# Tuning a minibinder against the IS66 accessory protein TnpB

The starting design was a helical minibinder of 75 residues, set against strands and loops of TnpB, an IS66 family insertion sequence element accessory protein from Oligoflexus sp.

Target sequence: MFLDPRSVDVFIYKKPIDCRKAHAGLVQLVNCVLLKEIRGGAIFLFVSRDRKTAKALRFDGSGLAIYHKKMERGKVMQFSFEGQSIPVSADIFMSILSGAEIRLDLKI

Starting design: DKEVLFDIAYFLHHYAKNGRYRDALRLARRAARRFRRLPEIARRLRRVARAIENGASRSEVLRAIRRFYRAVKRQ

Here is the predicted structure of the unmutated complex.
Amino acid sequence: MFLDPRSVDVFIYKKPIDCRKAHAGLVQLVNCVLLKEIRGGAIFLFVSRDRKTAKALRFDGSGLAIYHKKMERGKVMQFSFEGQSIPVSADIFMSILSGAEIRLDLKI
Amino acid sequence: DKEVLFDIAYFLHHYAKNGRYRDALRLARRAARRFRRLPEIARRLRRVARAIENGASRSEVLRAIRRFYRAVKRQ
Repeated sequence: MFLDPRSVDVFIYKKPIDCRKAHAGLVQLVNCVLLKEIRGGAIFLFVSRDRKTAKALRFDGSGLAIYHKKMERGKVMQFSFEGQSIPVSADIFMSILSGAEIRLDLKI
Repeated sequence: DKEVLFDIAYFLHHYAKNGRYRDALRLARRAARRFRRLPEIARRLRRVARAIENGASRSEVLRAIRRFYRAVKRQ
């Protein structure tokens, strides 16, 4: 499946992005800002400044795919946590993509 | 950067909580080398790695990660 969050790690990026950024800009965010290896195959979720667009970036071994969702109603939730990104479960990821506002319990 | 260290703490917690100790160990070792100029931070990361290497329980590994996280907060 294009975007099967149950088979890979899923991470969300806290800061809103300019969703007009091309592939290279998002890859640079993952590699240089998040200090993750994009080639690990994880899904990285990014949100636009107006919170009307979500992008999910995944490297599948042969290339990078960007999956776009434009919100017709509501907005993608704002994220509040320490750091730049966090891992989330597939269920949380899918809930966020469906427009839910959920509590991210980040107790360590 | 402090934000990078928080990311490391969240990822270590994620790996350990899901039983992915090889991933947690690899990350802890790499991070300890990268941040060797921060002695308290590097020590906490090495303690996480050592707990995993020694076959410590999940709760002991998570406790070591929590101590690392607290050390990051103090930076």

Helix 1 made most of the interface. Binder E3, F6, D7 and Y10 lay along target residues E82 to I86, while binder F11 and H14 met target P87. Binder loop residue R20 formed a salt bridge with target D9, and binder H13, joined by R66 and Y69 of helix 4, touched the target's terminal I108.

All structures and outcomes here were computed, not measured. Each mutant was made from the best design so far, called the parent.

## 1. R34Q and R66M

With R34Q and R66M, predicted affinity trailed the parent's. Binder R34 in helix 2 had grazed target L35, and binder R66 had hydrogen-bonded to the backbone of target I108. The mutant could not be placed reliably, and either lost arginine could have been responsible.

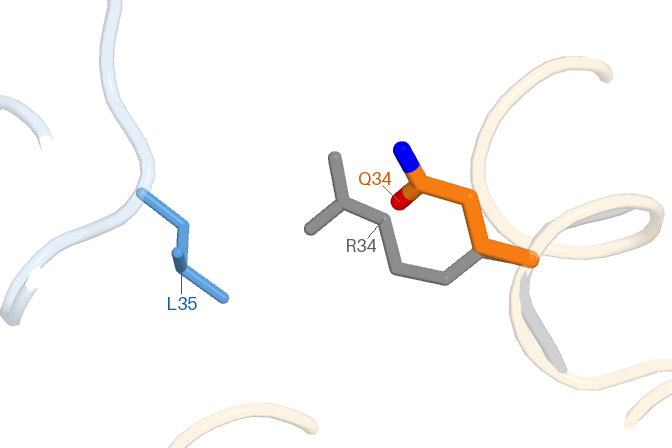
R34Q overlaid on the parent's pose near target L35, with the old side chain gray, the new one orange and target residues blue. Throughout, dashed lines are the polar contacts of just the one model drawn; a bond that most other predictions lack is treated as absent in the text.

## 2. E3S

E3S was expected to weaken binding. Binder E3 had rested against target G83 and Q84, and with serine the binding position became uncertain. Serine may have been too short to cover that loop.

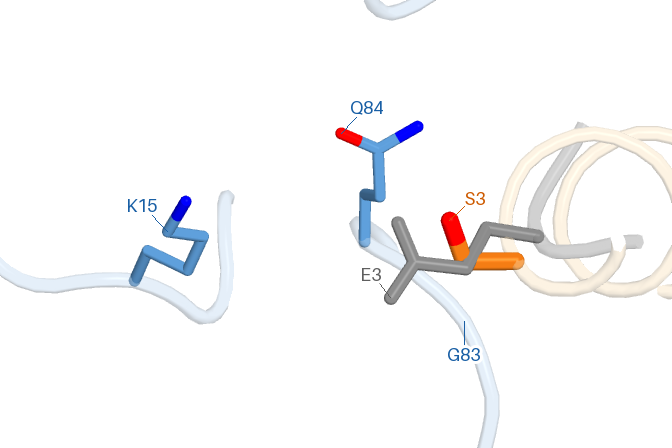
E3S with target K15, G83 and Q84.

## 3. R20M and K73E

The R20M and K73E mutant was predicted to bind less strongly. Methionine could not keep binder R20's salt bridge to target D9, and K73E put an acid in helix 4 near target E82. Both swaps plausibly suited these acidic neighbours poorly, but no dependable model of the complex emerged.

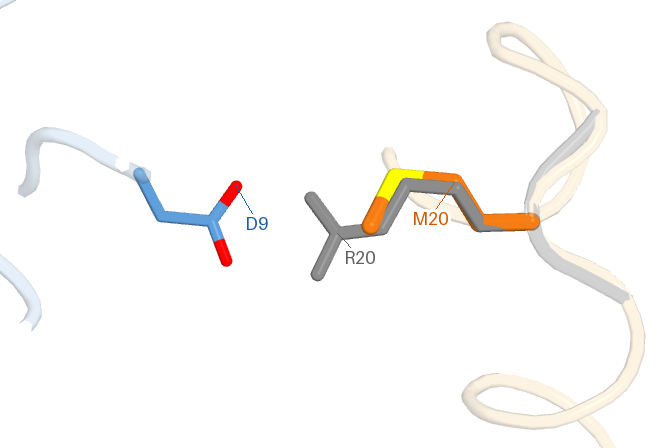
R20M overlaid on the parent's pose near target D9.

## 4. R20K and R66K

Together, R20K and R66K left the modelled complex about as stable, and the parent was retained. Binder K20 only brushed target D9, and binder K66 had no consistent partner. Other contacts shifted, including a new hydrogen bond from binder Y15 to the backbone of target E37. The arginine contacts thus seemed replaceable, perhaps because lysine preserved the charge or new contacts compensated.

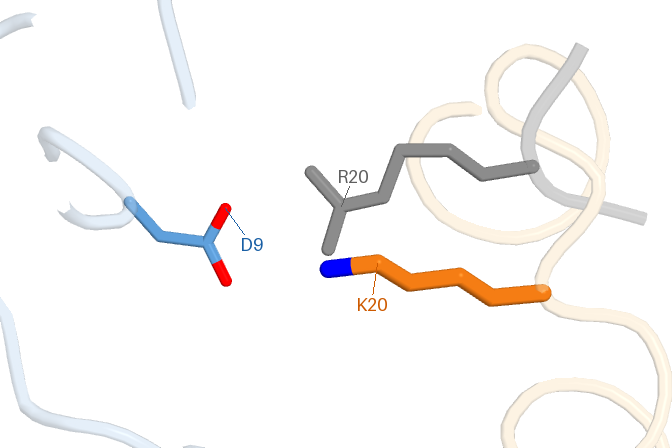
R20K beside target D9.

## 5. F11D and P39R

F11D and P39R moved predicted binding sharply upward, and this mutant became the parent. Binder F11 had sat among target F11, K36, I86 and P87, whereas aspartate formed a salt bridge with target K36. Binder position 39, in helix 3, had no lasting target contact before or after. The new charge pair was the likelier explanation, although neither swap was tested alone.

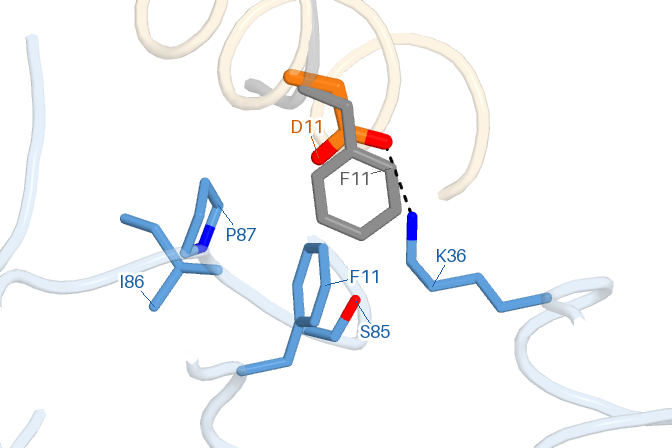
F11D among target F11, K36, S85, I86 and P87.

## 6. F6H and H13L

Swapping in F6H and H13L gave a weaker predicted binder. Binder H6 still touched target E82, binder L13 still touched target I108, and binder K17 even gained a hydrogen bond to the backbone of target K107. The contacts did not explain the decline.

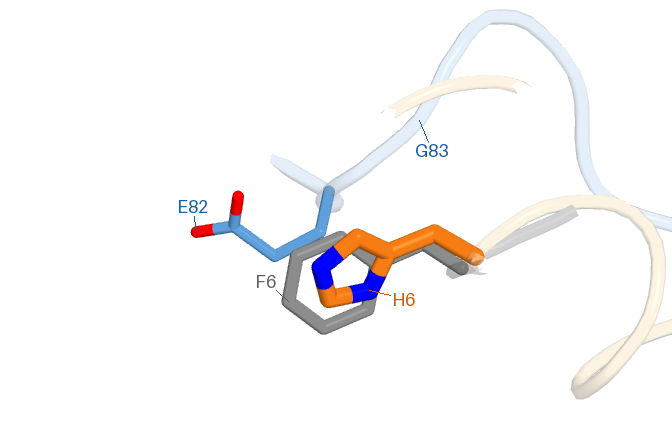
F6H beside target E82 and G83.

## 7. D7M and Y69V

The computed affinity with D7M and Y69V fell below the parent's. Binder D7 had hydrogen-bonded to the backbone of target Q84 and S85; methionine gave up those bonds and leaned on target L34 instead. Binder V69 still reached target I108, while binder E3 traded its contact with target Q84 for a salt bridge to target K14. Losing the aspartate's polar anchor was a plausible cause, though the smaller valine may have contributed.

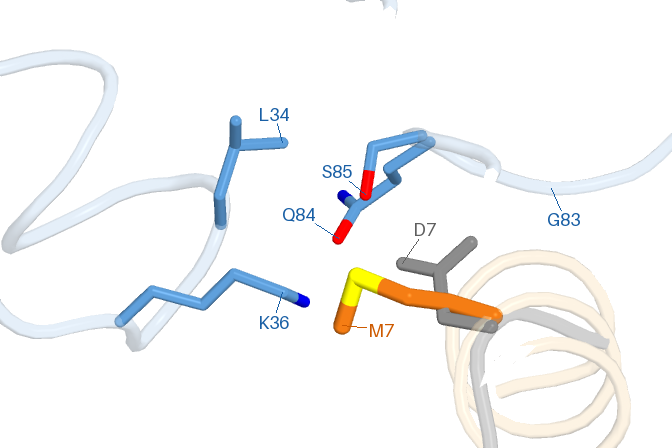
D7M with target L34, K36, G83, Q84 and S85.

## 8. Y10N

Y10N was expected to improve binding and was carried forward. Tyrosine had hydrogen-bonded to the backbone of target E82 and lain against target E82, I86, P87 and I108. Asparagine kept that bond and the I86 contact, and added a hydrogen bond to the backbone of target S85. Binder F6 also gained contact with target G83, and binder Y69 with target E82. A compact amide, able to donate and accept hydrogen bonds, apparently suited this exposed backbone better than a large ring.

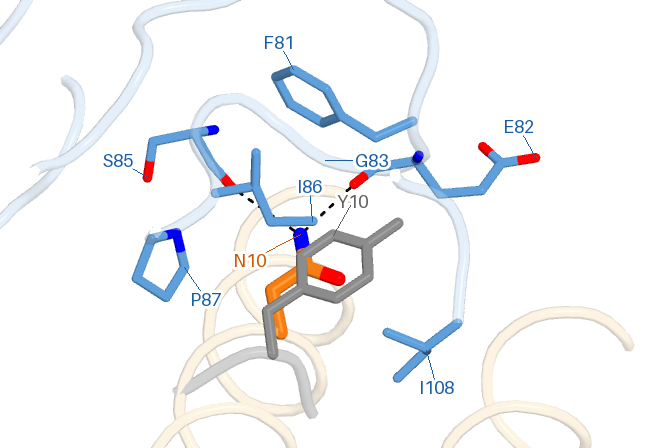
Y10N with target residues including E82, S85, I86, P87 and I108.

## 9. N10D and H14N

The N10D and H14N mutant was predicted to bind far less strongly, and it found no convincing position. Aspartate lacked the donor group of binder N10 and brought negative charge near target E82. Binder H14 had hydrogen-bonded to target D9 and rested on target P87, which asparagine may have failed to reach. Either swap could have caused the drop.

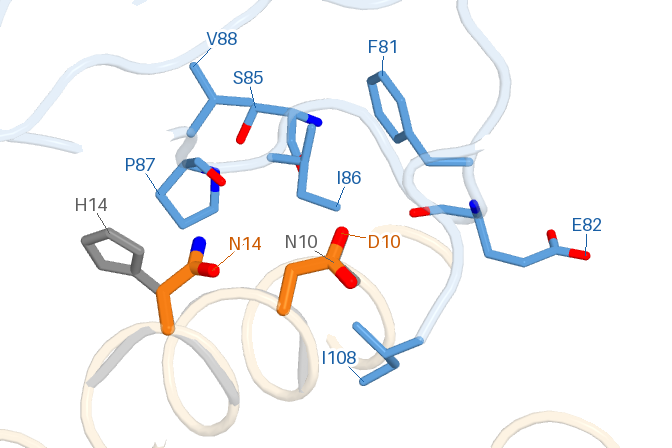
N10D and H14N overlaid on the parent's pose, with target residues including E82, S85, I86 and P87.

## 10. F6M

F6M destabilized the modelled complex. Methionine met target E82 and G83 just as phenylalanine had, so the contacts gave no clear reason. A flat, rigid ring may have fitted this loop better than a flexible chain.

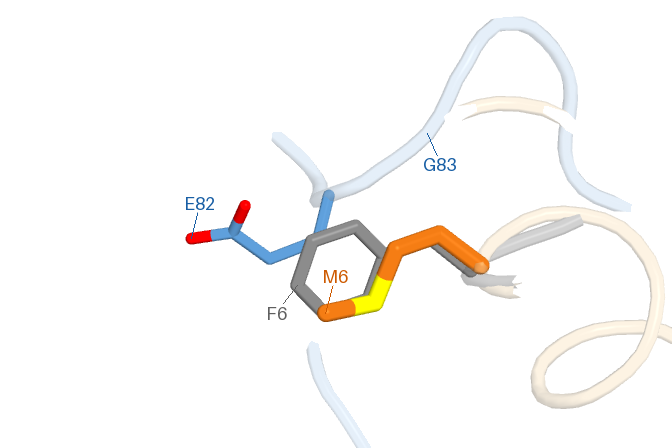
F6M beside target E82 and G83.

## 11. F6K and D11T

With F6K and D11T, predicted binding went steeply downward. The swaps removed both the ring against target E82 and G83 and the charge paired with target K36. No trustworthy arrangement emerged, and the two losses could not be separated.

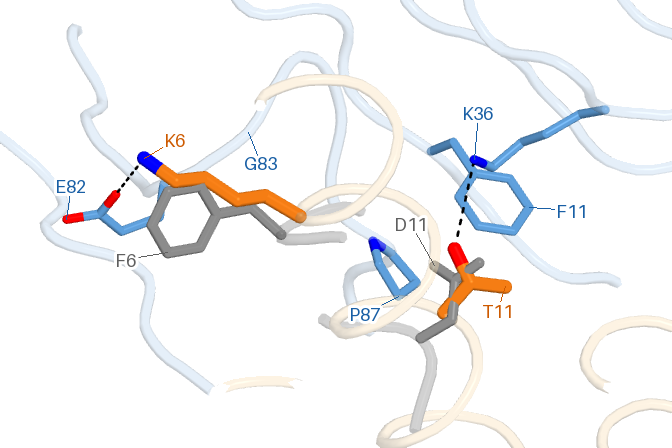
D11T and F6K with target F11, K36, E82, G83 and P87.

## 12. E3G and D7P

Swapping in E3G and D7P left a much weaker predicted binder, with no settled placement. Both replaced side chains had engaged the target's G83 to S85 stretch. Glycine and proline also tend to destabilize helices, so helix 1 itself may have suffered.

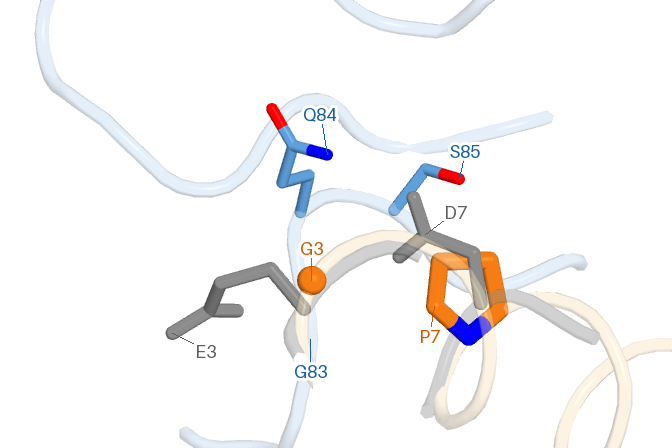
D7P and E3G with target G83, Q84 and S85.

## 13. N10L and Y69L

For N10L and Y69L, computed affinity lagged far behind the parent's. Leucine's side chain could not reproduce binder N10's hydrogen bonds to the target backbone, and Y69L removed the ring touching target E82 and I108. Lost polar bonding was a reasonable suspect, but the swaps came together and the mutant's placement was unreliable.

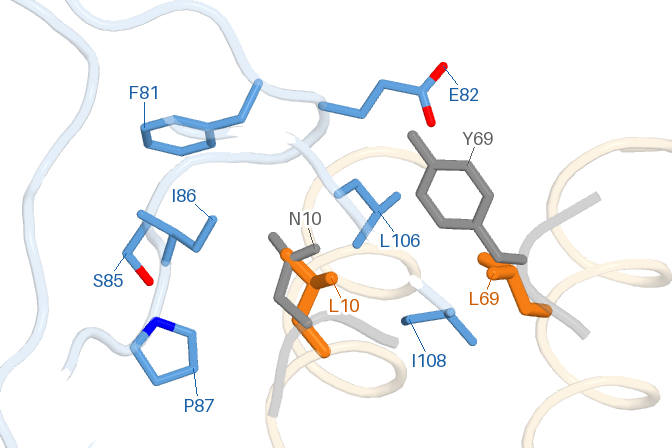
N10L and Y69L with target residues including E82, S85, I86 and I108.

## 14. V4W and H13Y

V4W and H13Y were expected to weaken binding. Binder V4 had scarcely reached target Q84, whereas tryptophan lay against target L35. Binder Y13 kept the contact with target I108. The contacts offered no explanation, though either larger ring might have fitted awkwardly.

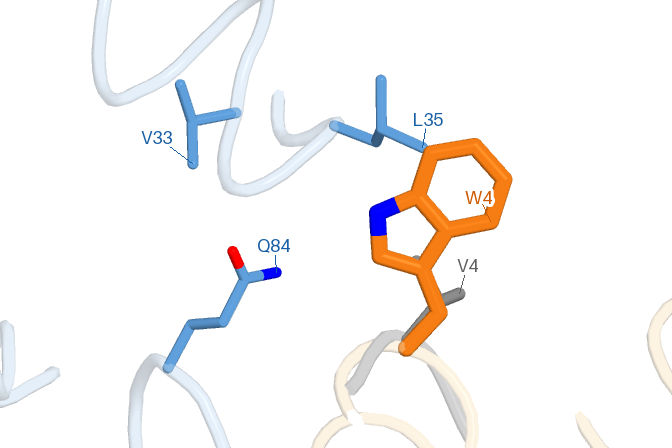
V4W with target V33, L35 and Q84.

## 15. F6H

The F6H mutant, this time with no accompanying swap, was predicted to bind less strongly. Histidine retained the contacts with target E82 and G83. Taken with F6M, this suggested that the site preferred a side chain both aromatic and nonpolar.

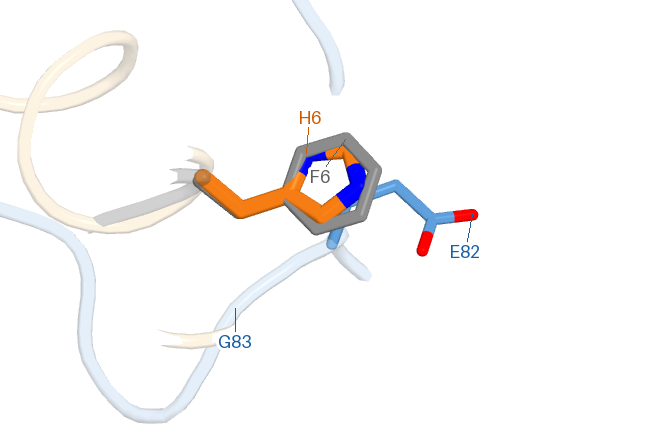
F6H alone, beside target E82 and G83.

## 16. D1S and V4M

D1S and V4M stabilized the modelled complex, and both were kept. Binder position 1 had no persistent target contact in either form. Binder M4 settled against target L35, whereas valine had only skimmed target Q84. That hydrophobic contact probably helped, although V4M was not isolated. Tryptophan had also reached L35 in a mutant that fared worse, so methionine's flexibility, or the different accompanying swap, may have mattered.

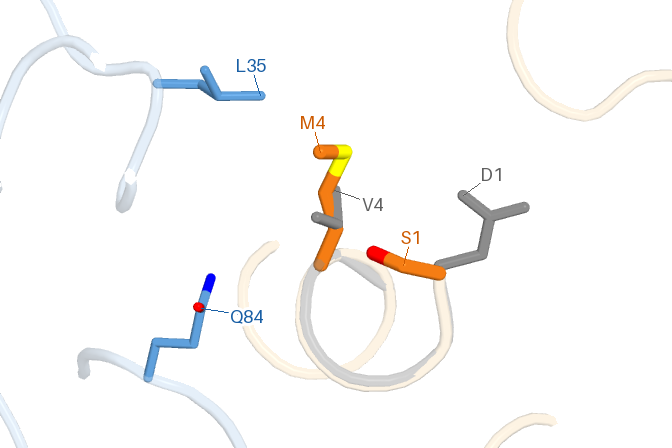
V4M and D1S with target L35 and Q84.

## The final design and what the target wanted

Mutant 16 was the best overall, carrying D1S, V4M, Y10N, F11D and P39R. It was predicted to bind far better than the starting design, with a confidently modelled interface.

Final design: SKEMLFDIANDLHHYAKNGRYRDALRLARRAARRFRRLREIARRLRRVARAIENGASRSEVLRAIRRFYRAVKRQ

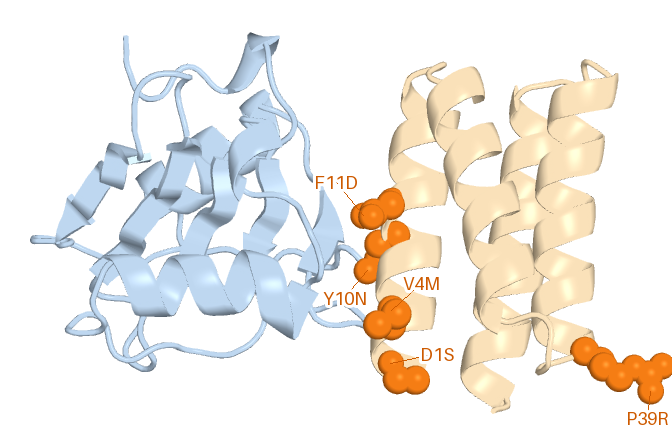
The final complex, with the target pale blue, the binder pale orange and side chains that differ from the start as orange spheres.

The predictions favored short polar side chains at the centre of helix 1. Binder D7 and N10 bonded to the target backbone at E82, Q84 and S85, and binder D11 paired with target K36. Of the retained swaps, only Y10N was tested alone.

Around that centre, they favored binder E3 and F6 against the target's E82 to Q84 loop, and a flexible hydrophobic M4 against target L35. Binder H14 and R20 offered a hydrogen bond and a positive charge to target D9, while binder H13 and Y69 covered target I108. Lysines were tolerated at binder positions 20 and 66.

Single swaps argued against serine at binder position 3 and methionine or histidine at position 6. Paired swaps argued, less directly, against methionine or proline at 7, aspartate or leucine at 10, threonine at 11, and removing positive charge near target D9, E82 or I108.